Mutating a helical minibinder against a TOR-like kinase

The starting design was a 93-residue minibinder that laid its second and third helices against a mostly helical piece of a serine/threonine-protein kinase, a TOR-like protein.

Target sequence: MHLLFPALIRLFKVDASVEVRRGAIKILTRLIPCVQVTGHISSLVHHLKLVLDGNKEELRKAAIDALHCLAHALGEDFTIFIPSIHKLMV

Starting binder: SNGLSEEEEEELVKEMKKELEKKFRKRVDRAMKTAKSARELVKAFMEALLDVMEKASKAGGSEEADKIQLYLNEVASKKVDEILEFIAEKRKQ

Folding the sequences together gives this model.
């Protein structure tokens, strides 16, 4: 079990201010291109969708940026997630 | 709090920032020397960040924890620059 997945979940769920959580998502976004996330894509997308489904606009914007970065990194492999993400954006 | 003035709380925050930053930087710098892949380095970075963020969350009250965690985010953000440059340099060779 890679500790990266539990660490990401805990950073999204840390009882912390919006700005602390936003900063953590931004750090993650900068590291996505360097990380082989293949084994964790569904879980990462799931937790980013939970942020996107929330009502904190600054967190929503950070989650959209992270999902956009994942789409660029994964290319066609990201296609299966697009319908459910699109529904949360409109 | 039990006997702590506002000045004493500010000094506690300052000391916690220093201690946790030192711990974070030392752990990441070690990983930069020992990691065998970009994935392994990023994993170590995230584990180091989580560790100090959890320790910070237990420091004093919620305002003190927030100040320390915001600081650690800034330290980590700058450290990402070093990690990305390190990975890029390794890939050129």

All structures and outcomes here were computed rather than measured, with each mutation judged by how a structure prediction rated the interface.

The binder's second helix covered a largely hydrophobic surface. Its Val42 and Phe45 sat against target Ile27, Leu31 and Val35, while its Lys43, Met46, Glu47 and Leu50 lined the target's N-terminal stretch, from His2 to Leu11. Binder Glu54 formed a salt bridge with target Arg10. The third helix made a more polar set of contacts, running from binder Asp66 at target Ser17, past target Val20 and Arg30, to binder Ile87 at target Cys34.

Each trial changed the baseline, meaning the best design up to that point, and was compared with it.

Trial 1. The binder received aspartate in place of Ser77, a third-helix residue that hydrogen-bonded to target Arg30 through both side chain and backbone. Predicted affinity stayed about level. The aspartate kept the backbone bond and formed salt bridges with target Lys26 and Arg30. Exposed charge pairs often barely repay the cost of shedding water, which may explain the lack of gain. The serine stayed.

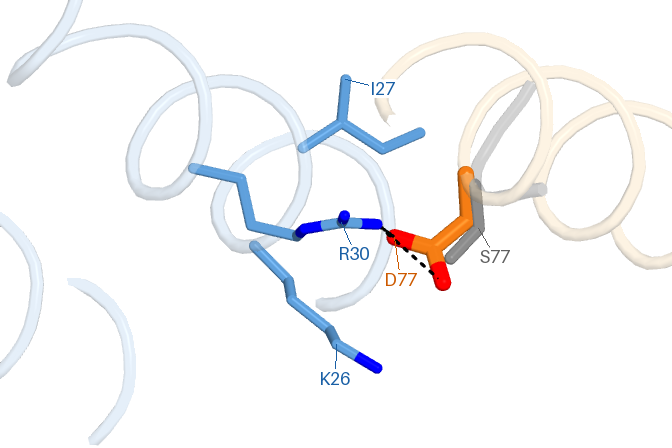
Aspartate in place of Ser77 beside target Lys26, Ile27 and Arg30, with the old side chain in gray, the new one in orange and target residues in blue. The close-ups each come from a single predicted structure, whose polar contacts are dashed; the text counts only contacts that most of the models share.

Trial 2. With tryptophan in place of Ser77, a large aromatic ring replaced the hydroxyl that had bonded to target Arg30. Again, predicted affinity hardly moved. The ring lay against target Lys26 and Arg30, and the backbone hydrogen bond survived. Tolerance of both an acid and a bulky ring suggested an open site bordered by flexible side chains. The mutation was not kept.

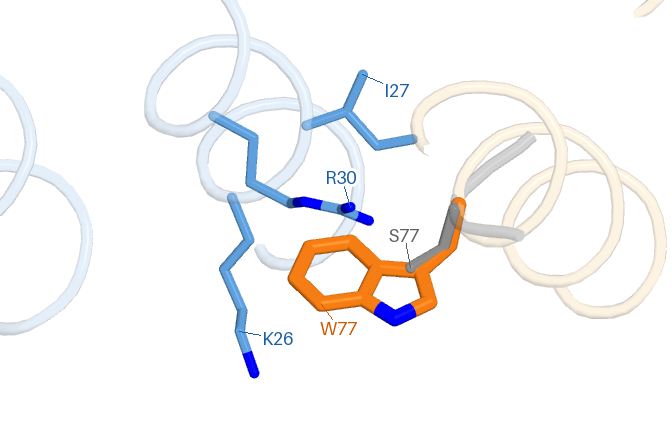
Tryptophan in place of Ser77, shown with target Lys26, Ile27 and Arg30.

Trial 3. One turn along the same helix came alanine in place of Val80, whose branched side chain rested on target Arg30 and Leu31. Predicted affinity fell. Alanine only grazed these residues and target Ile27, and binder Ser77 lost its backbone bond to Arg30. New contacts elsewhere, including a salt bridge from binder Asp51 to target Arg10, did not compensate. The valine, which was retained, probably filled a hydrophobic space that a methyl group could not.

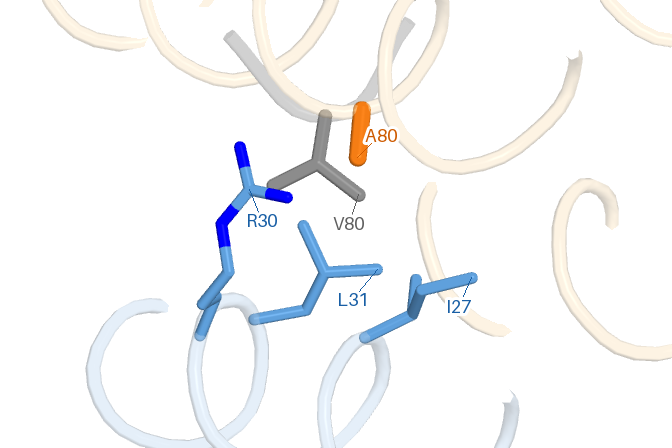
Alanine in place of Val80, next to target Ile27, Arg30 and Leu31.

Trial 4. The same contact with target Arg30 and Leu31 was tested with proline in place of Val80. This time predicted affinity fell steeply, and the binder could not be placed reliably on the target. Proline lacks the amide hydrogen that a helix needs for its backbone bonding, so it plausibly distorted the third helix as well as removing valine's fit. The baseline was unchanged.

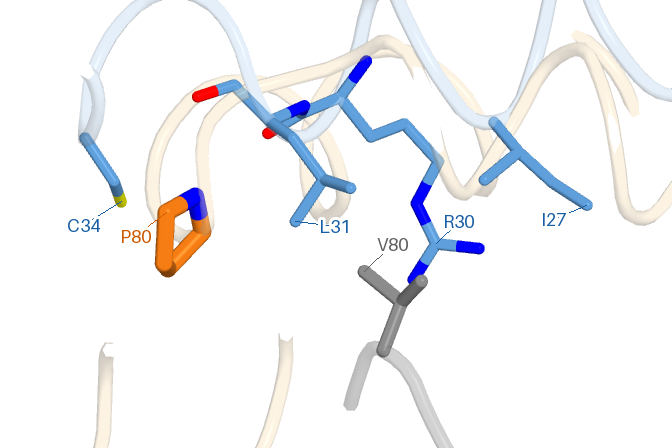
Proline in place of Val80, with the variant laid onto the earlier design's pose near target Ile27, Arg30, Leu31 and Cys34.

Trial 5. Near the start of the second helix, the mutation was asparagine in place of Arg39, which had only brushed Gln36 in a target loop. Predicted affinity rose. The asparagine nestled against target Met1, Val35 and Gln36 and hydrogen-bonded to the backbone of Gln36, while binder Lys43 gained contact with target Leu4. A short amide apparently suited this loop better than a long, mobile, charged chain. Asn39 became part of the baseline.

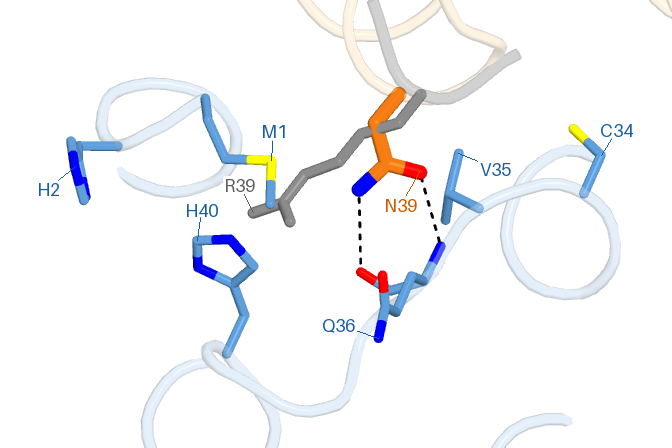
Asparagine in place of Arg39, among target Met1, Cys34, Val35 and Gln36.

Trial 6. This variant carried valine in place of Leu50, a second-helix residue lying against target Ala7, Arg10 and Leu11. There was no real change in predicted affinity. Valine still reached Arg10 and Leu11, though not Ala7. Binder Met46 and Leu49 lost contact with target Leu8 and Leu11 respectively, and binder Gln69 gained a hydrogen bond to the backbone of target Asp15. Leucine's full length seemed unnecessary, but valine offered no advantage and was dropped.

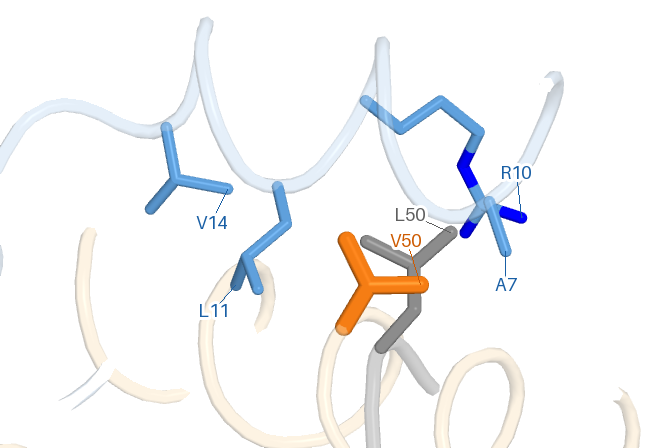
Valine in place of Leu50, facing target Ala7, Arg10 and Leu11.

Trial 7. Aspartate in place of Glu47 shortened an acidic side chain that, in this baseline, only skimmed target Leu3 and Ala7. Predicted affinity held steady. The aspartate retained just a faint contact with Ala7. Neither acid had a charged partner there, so there was probably little to lose, and Glu47 remained.

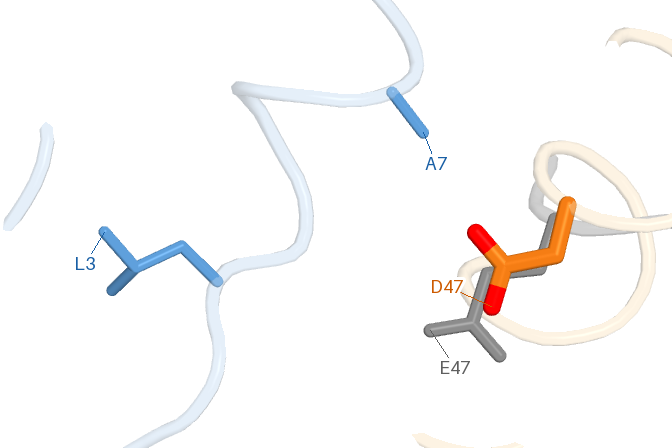
Aspartate in place of Glu47, near target Leu3 and Ala7.

Trial 8. On the third helix, the binder took glutamate in place of Leu70, which sat against target Glu19 and Val20. A large fall in predicted affinity followed, and no dependable binding pose emerged. With no new contacts to inspect, the likeliest explanation was the loss of leucine's fit against Val20, perhaps made worse by setting a negative charge beside Glu19. The mutation was discarded.

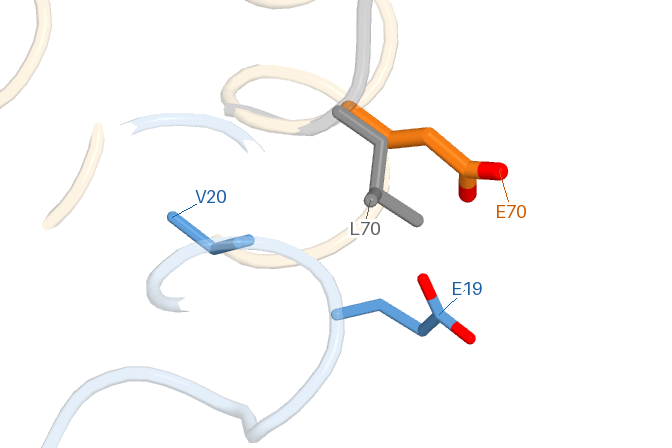
Glutamate in place of Leu70, with the variant laid onto the earlier design's pose beside target Glu19 and Val20.

Trial 9. Next came tyrosine in place of Leu49, a second-helix residue in contact with target Leu11. Predicted affinity was essentially the same. The ring lay against target Ile27 instead, while binder Asn39 and Lys43 lost their packing against target Gln36 and Leu4 respectively. The site evidently had room for a larger side chain, which seemed to trade one hydrophobic neighbor for another. Leucine was kept.

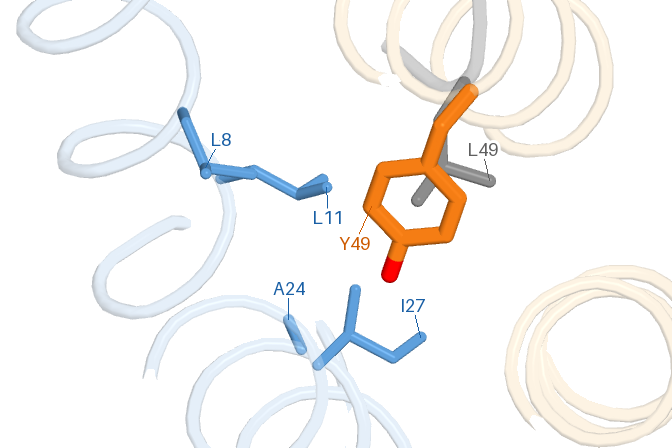
Tyrosine in place of Leu49, surrounded by target Leu8, Leu11, Ala24 and Ile27.

Trial 10. Alanine in place of Leu49 trimmed the side chain that touched target Leu11 to a methyl group. Predicted affinity fell sharply. The alanine made no consistent contact with the target, binder Lys43 lost target Leu4, and distant binder Ile87 lost target Cys34. Since tyrosine had been tolerated, the position appeared to need hydrophobic bulk more than any one partner, perhaps to support the binder's own helices too. The baseline stood.

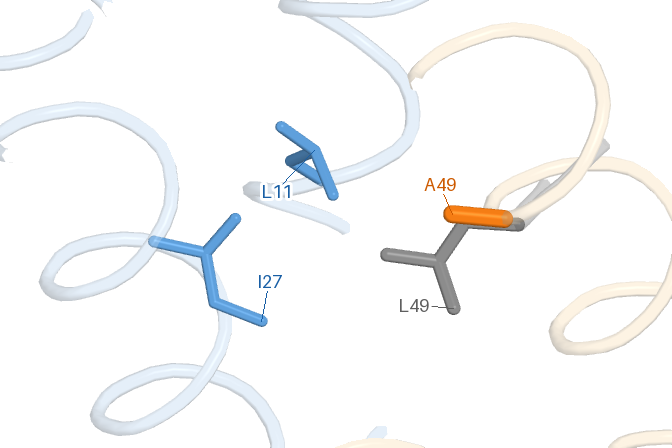
Alanine in place of Leu49, shown with target Leu11 and Ile27.

Trial 11. The neighboring position got the same truncation, alanine in place of Leu50, where leucine met target Ala7, Arg10 and Leu11. Here predicted affinity stayed roughly where it was. Alanine still touched Arg10 and Leu11, although binder Met46 lost target Leu8. As with valine, the helix seemed to pass close enough for a short side chain to serve, so adjacent leucines had very different size requirements. This mutation was not carried forward.

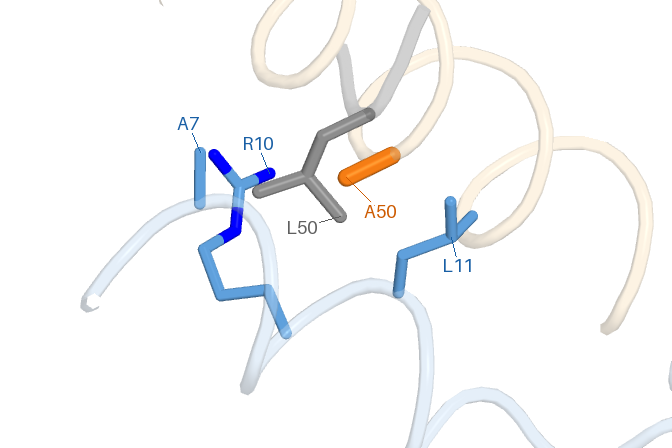
Alanine in place of Leu50, opposite target Ala7, Arg10 and Leu11.

Trial 12. The binder was given tryptophan in place of Glu47, whose contact with target Leu3 and Ala7 was marginal. The result was no appreciable shift in predicted affinity. The ring settled against Ala7, but a contact at the rim may bury too little surface to matter. Together with the aspartate result, this suggested a permissive position, and the glutamate stayed.

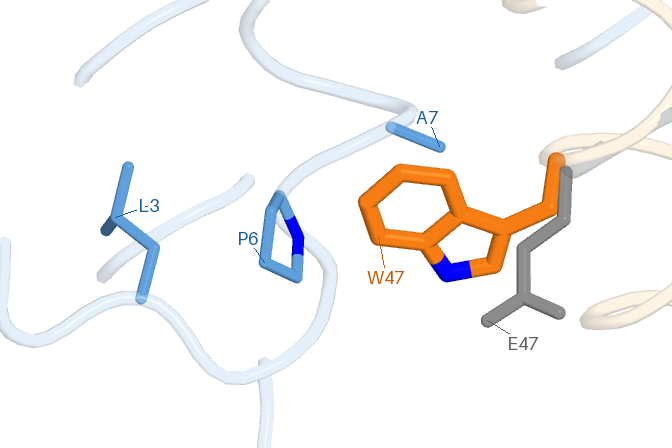
Tryptophan in place of Glu47, alongside target Leu3, Pro6 and Ala7.

Trial 13. Leucine in place of Met46 put a branched side chain where a flexible one had reached target Leu8 and Leu11. Predicted affinity neither rose nor fell appreciably. The leucine contacted target Leu4 instead, apparently an even exchange within the same hydrophobic patch. The baseline kept its methionine.

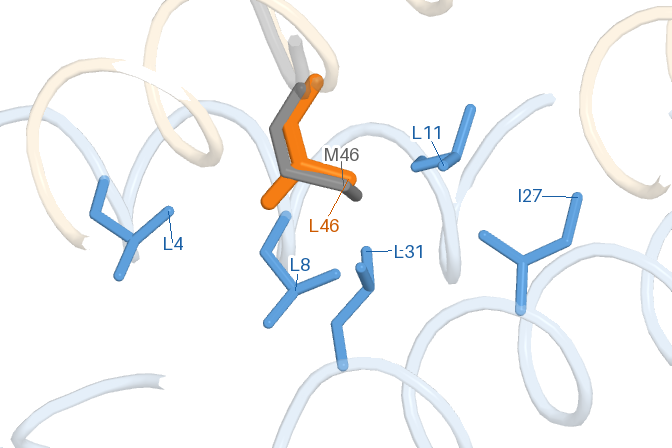
Leucine in place of Met46, amid target Leu4, Leu8, Leu11, Ile27 and Leu31.

Trial 14. Farther along the second helix was asparagine in place of Glu54, which by now made only glancing contact with target Arg10. Predicted affinity was about unchanged. The asparagine had no persistent contact with the target. The salt bridge seen in the starting design was already absent from this baseline, so removing the charge presumably cost little. Glu54 was retained.

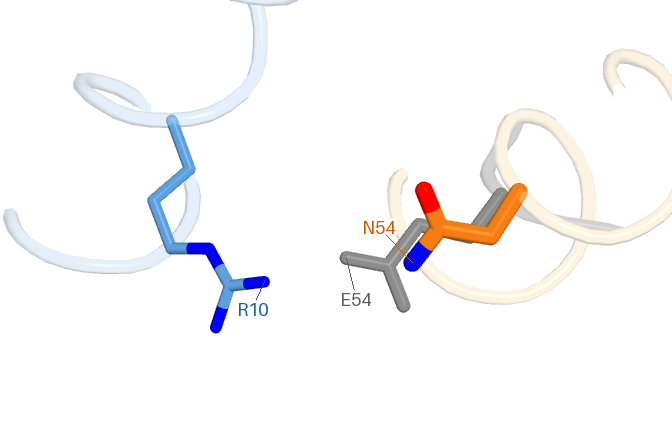
Asparagine in place of Glu54, near target Arg10.

Trial 15. Alanine in place of Lys43 removed a long, charged side chain that lay across target Met1, Leu3 and Leu4. This brought a rise in predicted affinity. Alanine kept contact with both leucines, binder Asn39 gained target Leu4, and binder Asp51 formed a salt bridge with target Arg10. Binder Met46 and Leu49 lost target Leu8 and Leu11 respectively. A small, helix-favoring residue may have let the helix sit more comfortably on this nonpolar patch. Ala43 joined Asn39 in the baseline.

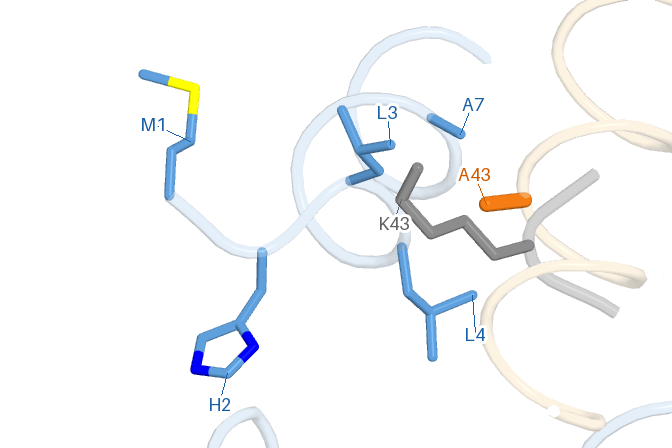
Alanine in place of Lys43, against target Met1, Leu3, Leu4 and Ala7.

Trial 16. Late in the third helix, methionine in place of Leu84 altered a residue resting on target Cys34. Predicted affinity fell a long way. Methionine still touched Cys34, but the second helix's contacts shifted: Asn39, Ala43 and Phe45 lost packing against target Gln36, Leu3 and Ile27 respectively, while Met46 gained target Leu8 and Ile27. Leucine's shape may have helped set how both helices sat, although the local contact did not explain so large a fall. The mutation was rejected.

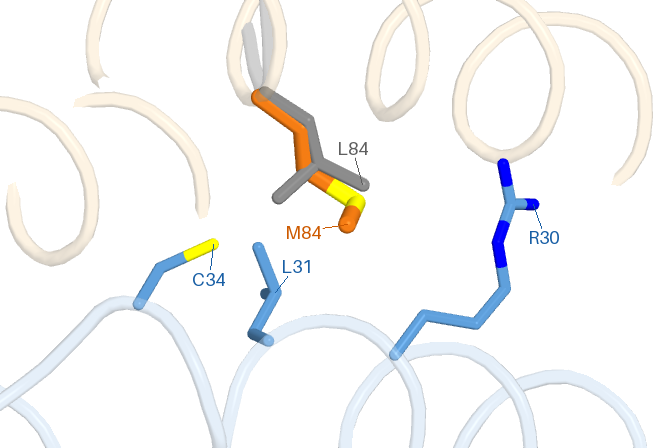
Methionine in place of Leu84, by target Arg30, Leu31 and Cys34.

Trial 17. Glutamine in place of Asn39 added one methylene to an amide that touched target Leu4, Val35 and Gln36 and bonded to the Gln36 backbone. The fall in predicted affinity was large. Glutamine bonded to the backbone of target Met1 instead and lay against Met1, Leu3 and Val35. Contacts were reshuffled across the interface, with binder Ala43, Met46 and Leu70 losing target Leu4, Leu11 and Glu19 respectively, and others appearing elsewhere. Like the original arginine, glutamine was probably too long for the geometry that asparagine achieved. Asn39 stayed.

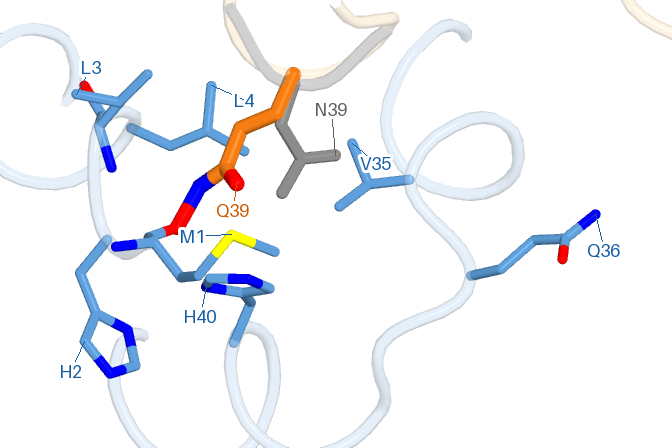
Glutamine in place of Asn39, between target Met1, Leu3, Val35 and Gln36.

Trial 18. Methionine in place of Leu70 kept a hydrophobic side chain at the spot facing target Glu19 and Val20. Predicted affinity fell heavily. Methionine touched the same residues, and the only loss was far away, between binder Leu84 and target Cys34, so the contacts left the size of the effect unexplained. With glutamate also costly, this position seemed to need leucine's particular shape, and it was left as leucine.

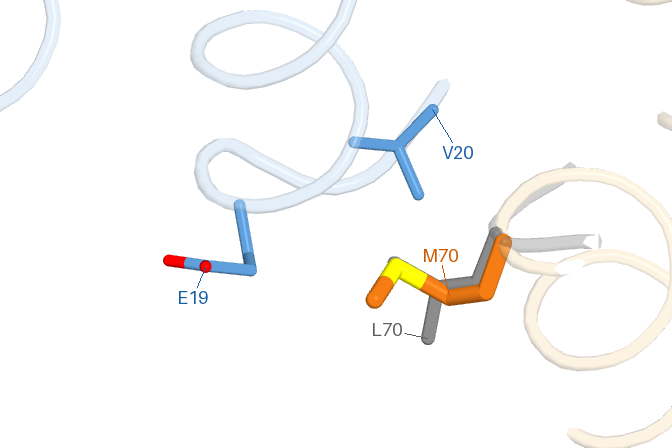
Methionine in place of Leu70, next to target Glu19 and Val20.

Trial 19. Leucine in place of Met46 was tried again, now with Ala43 present and the methionine touching target Leu11. Predicted affinity rose. The leucine lay against target Ala7, and binder Leu50 gained a backbone hydrogen bond to target Arg10. The only sequence difference from trial 13 was at binder position 43, one helical turn away, so removing that lysine may have allowed leucine a better fit. The mutation was kept.

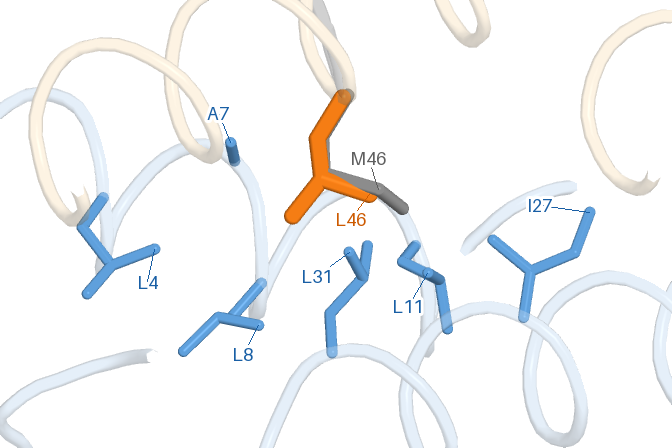
Leucine in place of Met46 in the Ala43 baseline, with target Leu4, Ala7, Leu8 and Leu11.

That variant was the best overall. It combined asparagine in place of Arg39, alanine in place of Lys43 and leucine in place of Met46, all on one face of the second helix. Its predicted affinity was far above that of the starting design, and its interface was modelled with confidence.

Final binder: SNGLSEEEEEELVKEMKKELEKKFRKRVDRAMKTAKSANELVAAFLEALLDVMEKASKAGGSEEADKIQLYLNEVASKKVDEILEFIAEKRKQ

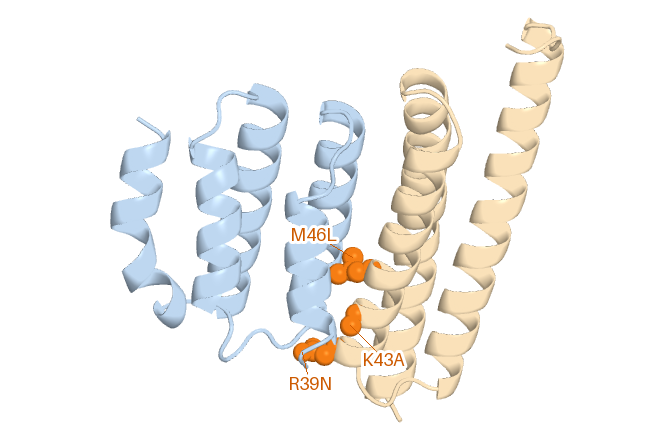
The whole final complex, with the target in pale blue, the binder in pale orange and the side chains that differ from the start as orange spheres.

On the binder's second helix, the predictions favored compact side chains facing the target's N-terminal helix and nearby loop. That meant asparagine at 39 to reach the backbone of target Gln36, alanine at 43 against target Leu3 and Leu4, and, with that alanine in place, leucine at 46 against target Ala7. Binder position 49 needed bulk, with leucine or tyrosine both serving. On the third helix, the predictions favored keeping Leu70 against target Glu19 and Val20, Val80 against target Arg30 and Leu31, and Leu84 against target Cys34.

Binder positions 47, 50, 54 and 77 tolerated every replacement tried, and added salt bridges or aromatic rings at 77, or a ring at 47, brought no predicted gain. Other contacts in the final model went untested, including binder Val42 and Phe45 on the patch around target Leu31, and the salt bridges from binder Asp51 to target Arg10 and from binder Asp81 to target Arg30.

The binder changes that the predictions argued against were a longer polar side chain at 39, truncation to alanine at 49 or 80, proline at 80, an acid at 70, and methionine at 70 or 84. At the sensitive positions, they favored a side chain of the right length and shape, and similar chemistry alone was often not enough.